Binding a DUF192 domain-containing protein

A tryptophan in a loop was the landmark of this site on the target, a DUF192 domain-containing protein from Rhodobacterales. A 63-residue minibinder met the site with its N-terminal loop and two helices.

The target sequence: MSLKGDWGQADFSVEIADEPDERSLGLMNRPEMPQQAGMLFIYERPQSVSFWMRNTLIPLDMIFIDEDGQVQKVHENAVPLDETPIFGGADILAVLEINGGLASKLGIAEGTLVRHQDLPQDSAAWACE

The starting binder: QQFPYDLNNPSDQEEVMKTLDRLYREGDYKIAEELAKYMRKAAEEQGLKEFKKRVEEFLKKFQ

Here is the predicted structure of the unmutated complex.
Amino acid sequence: MSLKGDWGQADFSVEIADEPDERSLGLMNRPEMPQQAGMLFIYERPQSVSFWMRNTLIPLDMIFIDEDGQVQKVHENAVPLDETPIFGGADILAVLEINGGLASKLGIAEGTLVRHQDLPQDSAAWACE
Amino acid sequence: QQFPYDLNNPSDQEEVMKTLDRLYREGDYKIAEELAKYMRKAAEEQGLKEFKKRVEEFLKKFQ
Repeated sequence: MSLKGDWGQADFSVEIADEPDERSLGLMNRPEMPQQAGMLFIYERPQSVSFWMRNTLIPLDMIFIDEDGQVQKVHENAVPLDETPIFGGADILAVLEINGGLASKLGIAEGTLVRHQDLPQDSAAWACE
Repeated sequence: QQFPYDLNNPSDQEEVMKTLDRLYREGDYKIAEELAKYMRKAAEEQGLKEFKKRVEEFLKKFQ
């Protein structure tokens, strides 16, 4: 999975969560995650999405992505075990979770373009080759 | 991780209320209040009058 913007480009090795049970489980109970790793949550269609840190032991950045592959919101350093829901937006197709603090370190912000083969390619602002 | 509750599902409404009660019982008052405020807004937006009343009753704990 690749992200790019005015800040440059970054690549992540992602696990895919594209079924309801996978999306609800997510990164729960993981004591660590490699810095180049992440989880990409994918929905069948754009929808309102909320996330939380229930049973989640490591800090995460949550990157909310629309159907065009554009980042709409970045929630930085979500607090481990915090069950307060985080609203990502109304027209979200995918969410990327990475280790907390990486989005700020790399400069990942709203308007960042993302590329992955499992995202819609026909509407993509940055399609796979 | 994805927040999994569909508030149109009465079983999920009960799971939300159990979560609120647990957070309060365990002393996680700020988190309990913020979750309850989030649920009140969601219930209002979805026209869930009875569920909204349950959440409002819970929020009285913070008066």

Structures and binding effects alike were computed, not measured, with each verdict resting on a prediction model's assessment of the interface. Each candidate was made from the incumbent, the best design so far, and compared with it.

The first candidate put alanine in place of Gln1 and glutamine in place of Tyr38. At the binder's tip, Gln1 had lain along target residues Leu25 to Met28 and hydrogen-bonded to Leu27, Trp52, Thr56 and Glu97. Tyr38, in the second helix, had touched the target's Ser50 and Pro85. The pair scored below the incumbent and could not be placed reliably, so neither mutation could be singled out.

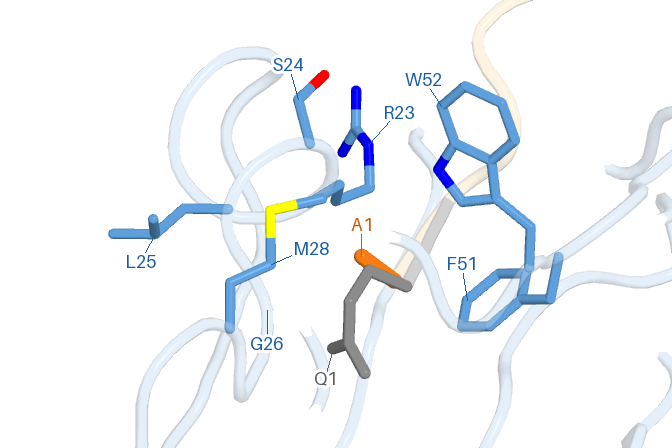
Alanine (orange) in place of binder Gln1 (gray), with target residues including Leu25, Met28 and Trp52 in blue. Only one of the repeated predictions is pictured each time, with dashes for its possible hydrogen bonds; some don't hold up in repeat predictions, and the text doesn't count them.

Next came asparagine in place of Arg22, a first-helix residue that formed a salt bridge with the target's Glu83 while close to its like-charged Arg54. The mutation was expected to hurt. No dependable pose emerged, but losing the bridge probably cost more than easing the repulsion saved.

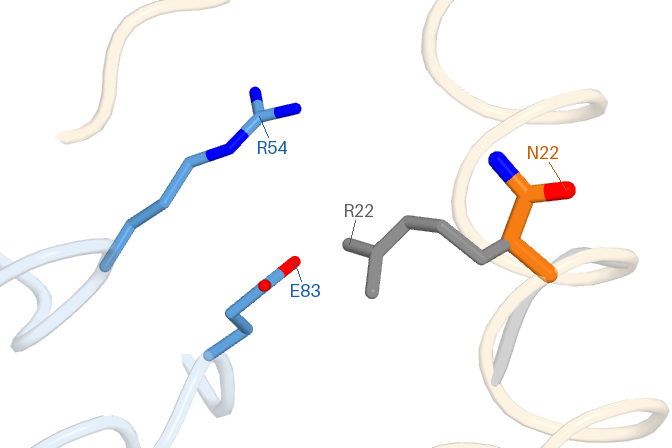
Asparagine in place of Arg22, overlaid on the earlier pose beside target Arg54 and Glu83.

Valine went in place of Phe3, a loop residue that rested against the target's Ser50, Phe51, Trp52 and Pro85 and shared a backbone hydrogen bond with Ser50. This candidate scored below the incumbent. Its placement was uncertain, though valine was plausibly too short to cover that largely hydrophobic patch.

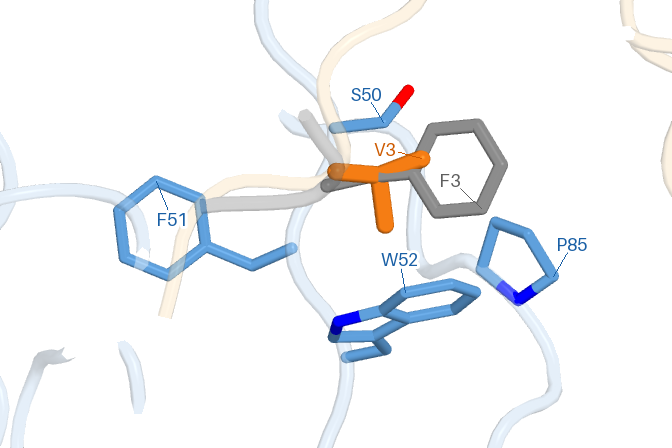
Valine in place of Phe3, with target Ser50, Phe51, Trp52 and Pro85.

Glycine was then tried in place of Arg22, the partner of target Glu83. It was expected to hurt, and left the binder without a clear pose. Like asparagine, glycine offered no charge for a salt bridge, and it may also have loosened the helix.

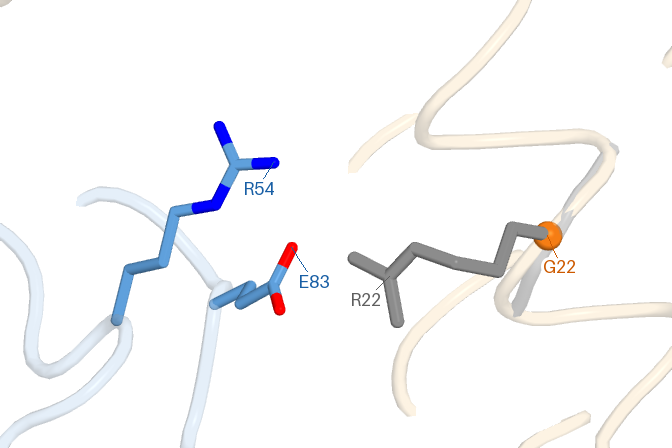
Glycine in place of Arg22, overlaid on the earlier pose near target Arg54 and Glu83.

In the second helix, asparagine went in place of Glu34, which had leaned on the target's Thr84. The candidate scored above the incumbent and replaced it. Asn34 only grazed Thr84, while the binder's Gln1 shifted from target Gly26 and Leu27 toward Ser24, Phe41 and Trp52. Removing a negative charge near the target's acidic loop may have helped, but the contacts gave no clear explanation.

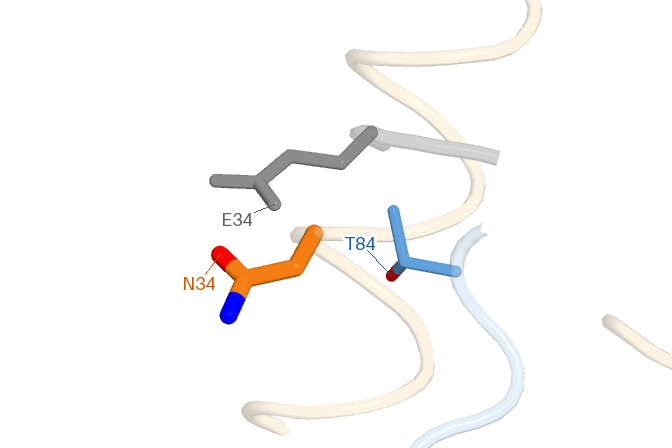
Asparagine in place of Glu34, beside target Thr84.

With Asn34 carried forward, valine went in place of Tyr38, which now lay against the target's Thr84 and Pro85. The result scored far below the incumbent. The complex could not be modelled with confidence; valine probably lacked the ring's reach, and its branched shape also suits helices poorly.

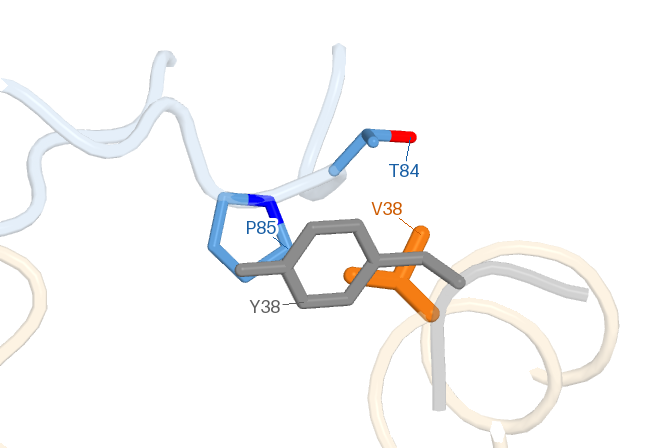
Valine in place of Tyr38, with target Thr84 and Pro85.

Another candidate had leucine in place of Phe3, on the target patch of Ser50, Phe51, Trp52 and Pro85. This was expected to hurt. Leucine kept the same partners, although binder Gln1 slipped back toward target Gly26 and Leu27. Together with the valine result, this suggested that a flat aromatic ring fitted the patch better than an aliphatic side chain.

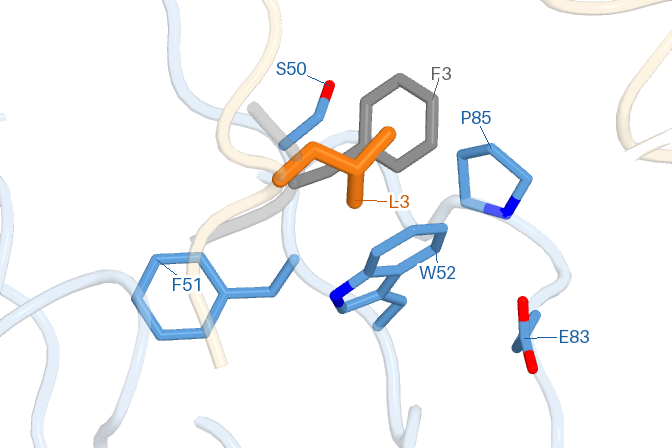
Leucine in place of Phe3, among target Ser50, Phe51, Trp52 and Pro85.

Leucine in place of Phe3 was then combined with asparagine in place of Tyr5; both original loop residues had touched the target's Trp52. The combination scored below the incumbent. Leu3 behaved as before, while Asn5 left Trp52 and merely brushed target Gln47. Since leucine alone was already unfavorable, the effect of Asn5 remained unclear.

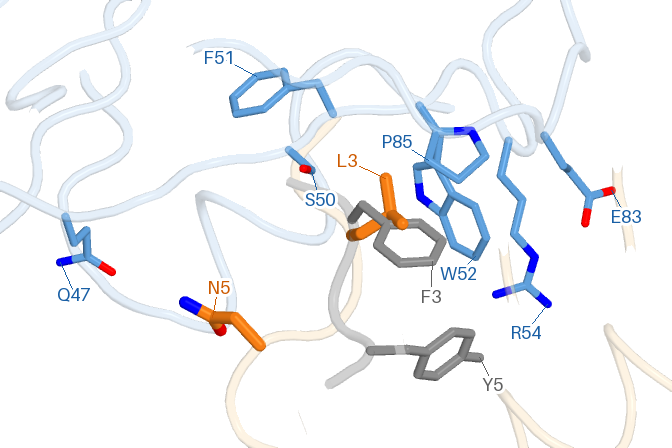
Leucine and asparagine in place of Phe3 and Tyr5, with target residues including Gln47, Trp52 and Pro85.

Histidine went in place of Gln2, a loop residue that touched the target's Arg23, Tyr43 and Phe51 and used its backbone to hydrogen-bond with Arg23 and Trp52. The mutation was expected to help, and His2 joined Asn34 in the incumbent. It preserved those backbone bonds, gave up Phe51 and added a hydrogen bond to Tyr43. That bond, presented by a fairly rigid ring, was the likely benefit.

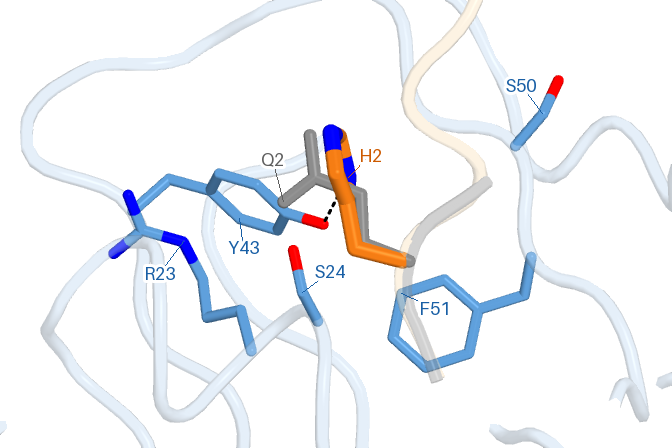
Histidine in place of Gln2, near target Arg23, Tyr43 and Phe51.

Arginine in place of Tyr5 altered a residue that rested on the target's Trp52. This candidate scored far below the incumbent, with no trustworthy pose. It may have suffered both from losing aromatic packing and from bringing positive charge near target Arg54.

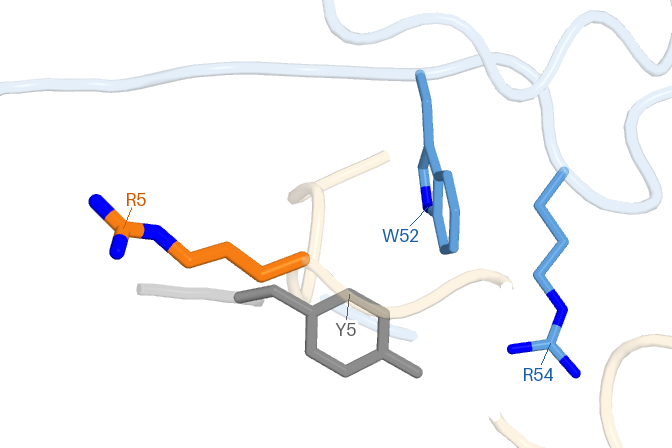
Arginine in place of Tyr5, with target Trp52 and Arg54.

The next candidate carried tyrosine in place of Phe3 and glutamate in place of Tyr38. Both original rings had touched the target's Pro85. Together the mutations were expected to hurt badly. Tyr3 retained the phenylalanine's contacts, whereas Glu38 kept target Thr84 but lost Pro85, and binder Thr19 lost a hydrogen bond to target Arg54. Losing the ring at position 38 was a plausible cause, given valine's result there, but neither mutation was tested alone.

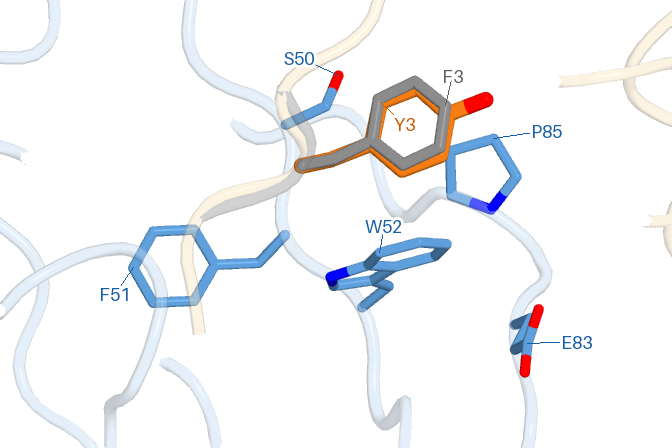
Tyrosine in place of Phe3, with target Ser50, Phe51, Trp52 and Pro85.

Lysine was put in place of Pro4, another loop residue lying against the target's Trp52. It scored far below the incumbent, and its position on the target was unresolved. Because proline restricts the backbone, the mutation may have cost both a contact and the stiffness that held the loop in shape.

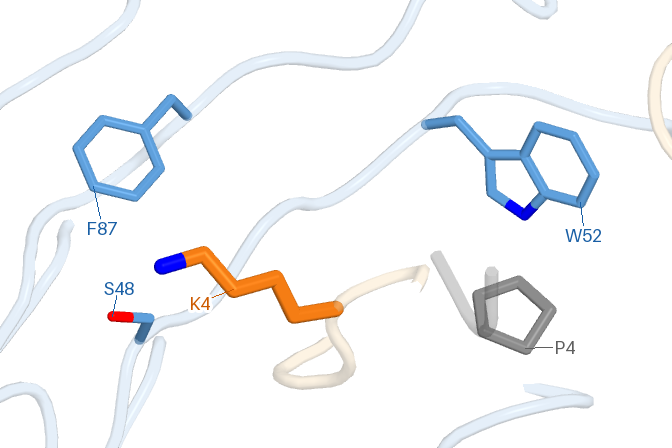
Lysine in place of Pro4, overlaid on the earlier pose with target Ser48, Trp52 and Phe87.

Tyrosine in place of Gln1 came together with arginine in place of Thr19. Gln1 had touched the target's Ser24, Met28, Phe41 and Trp52, with hydrogen bonds to Thr56 and the Arg54 backbone, among others. Thr19, in the first helix, had hydrogen-bonded to Arg54. The pair scored far above the incumbent, and both were carried forward.

Tyr1 lost the Thr56 bond but kept the others and extended its packing to target Leu25, Gly26 and Arg54. Arg19 lay against Arg54 despite their like charges and formed a salt bridge with target Glu83, which binder Arg22 relinquished. The binder's Ile31 gained contact with target Leu81 and Glu83, while its Tyr5 left Trp52. Fuller packing and a relocated bridge could both have contributed, in unknown shares.

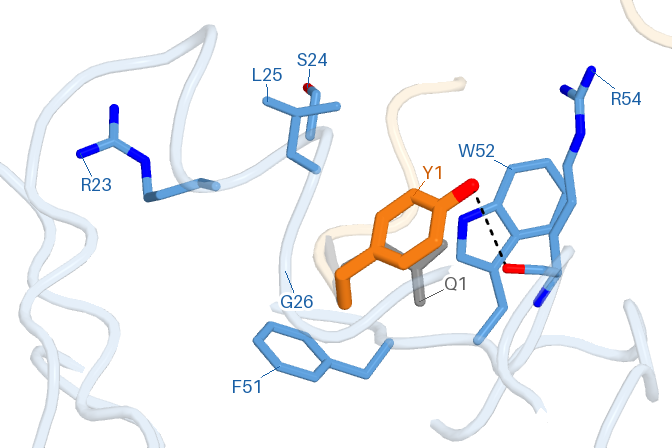
Tyrosine in place of Gln1, with target residues including Ser24, Leu25, Gly26, Trp52 and Arg54.

Isoleucine then went in place of Tyr1, which spanned the target from Ser24 and Met28 to Phe41, Trp52 and Arg54. The change was expected to hurt greatly. Ile1 kept its backbone bonds to Trp52 and Glu97 but lost Leu25, Phe41 and Arg54. Hydrophobicity alone seemed insufficient, since glutamine and tyrosine both offered greater reach and a polar tip.

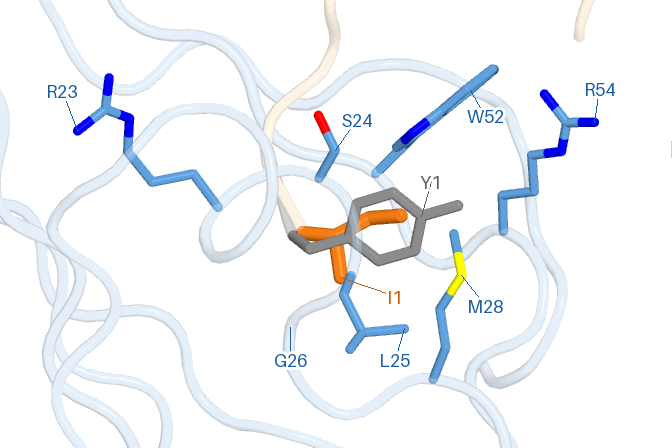
Isoleucine in place of Tyr1, near target Ser24, Leu25, Met28, Trp52 and Arg54.

In the second helix, lysine went in place of Ile31, which nestled against the target's Leu81 and Glu83. The candidate scored far below the incumbent. Lys31 hardly reached either and formed no salt bridge, while binder Leu23 and Leu35 also lost contact with Glu83. This spot apparently favored snug nonpolar packing despite the nearby negative charge.

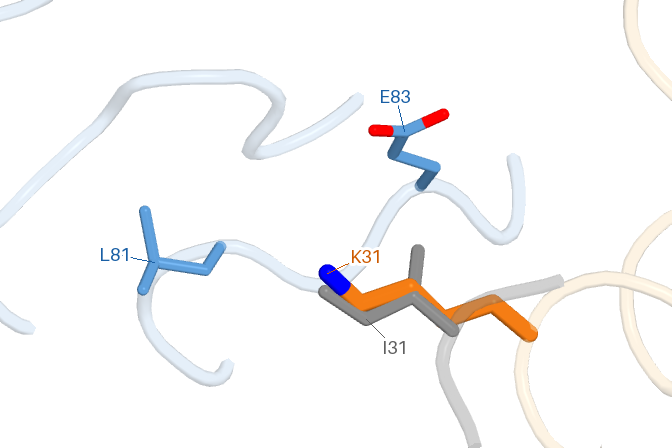
Lysine in place of Ile31, beside target Leu81 and Glu83.

Tyrosine in place of Ile31 was paired with tryptophan in place of Tyr38, changing the residues that covered target Leu81 and Glu83, and Thr84 and Pro85, respectively. The pair was expected to hurt. Trp38 kept the same partners, while Tyr31 held Leu81, traded Glu83 for target Val79 and Asp82, and hydrogen-bonded to the backbone of target Pro80. The larger rings may have fitted less well, but their effects could not be separated.

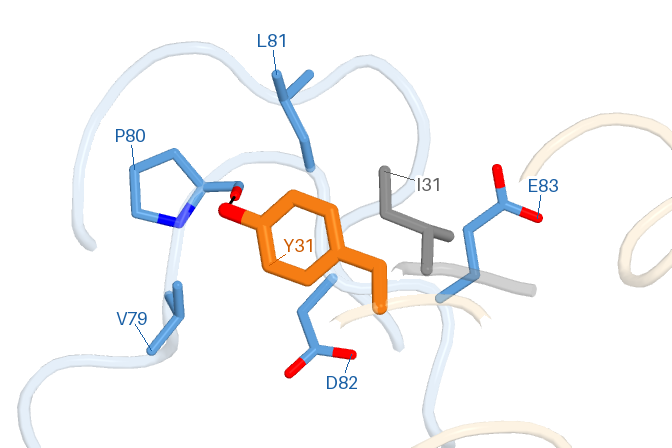
Tyrosine in place of Ile31, along target residues Val79 to Glu83.

The best design overall therefore had tyrosine in place of Gln1, histidine in place of Gln2, arginine in place of Thr19 and asparagine in place of Glu34. It scored far above the start, with a confidently predicted interface.

Its sequence: YHFPYDLNNPSDQEEVMKRLDRLYREGDYKIAENLAKYMRKAAEEQGLKEFKKRVEEFLKKFQ

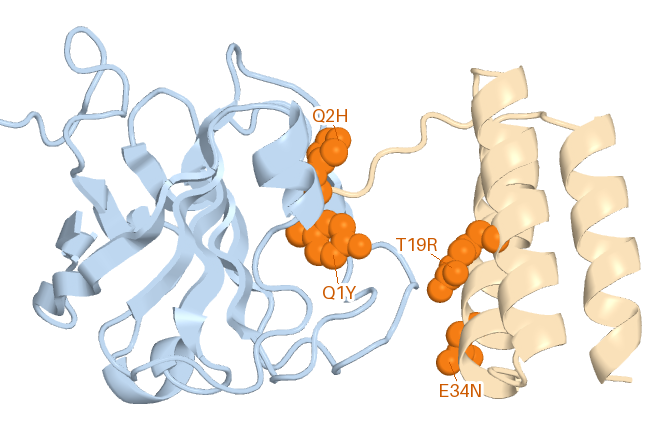
The whole final complex, with the target pale blue, the binder pale orange and side chains that differ from the start as orange spheres.

The predictions favored a binder whose N-terminal backbone hydrogen-bonded to the target's Arg23, Ser50, Trp52 and Glu97. Along that binder loop they preferred a long, polar-tipped aromatic at position 1, histidine at 2 to bond with target Tyr43, and phenylalanine at 3 and proline at 4 against Trp52. On the helices they favored an arginine, at 19 or 22, bridging to target Glu83, a nonpolar isoleucine at 31, neutral asparagine over glutamate at 34, and tyrosine at 38 against target Thr84 and Pro85. They argued against aliphatic side chains at 1 and 3, positive charges at 4, 5 and 31, removing the ring at 38, and leaving Glu83 without a charged partner.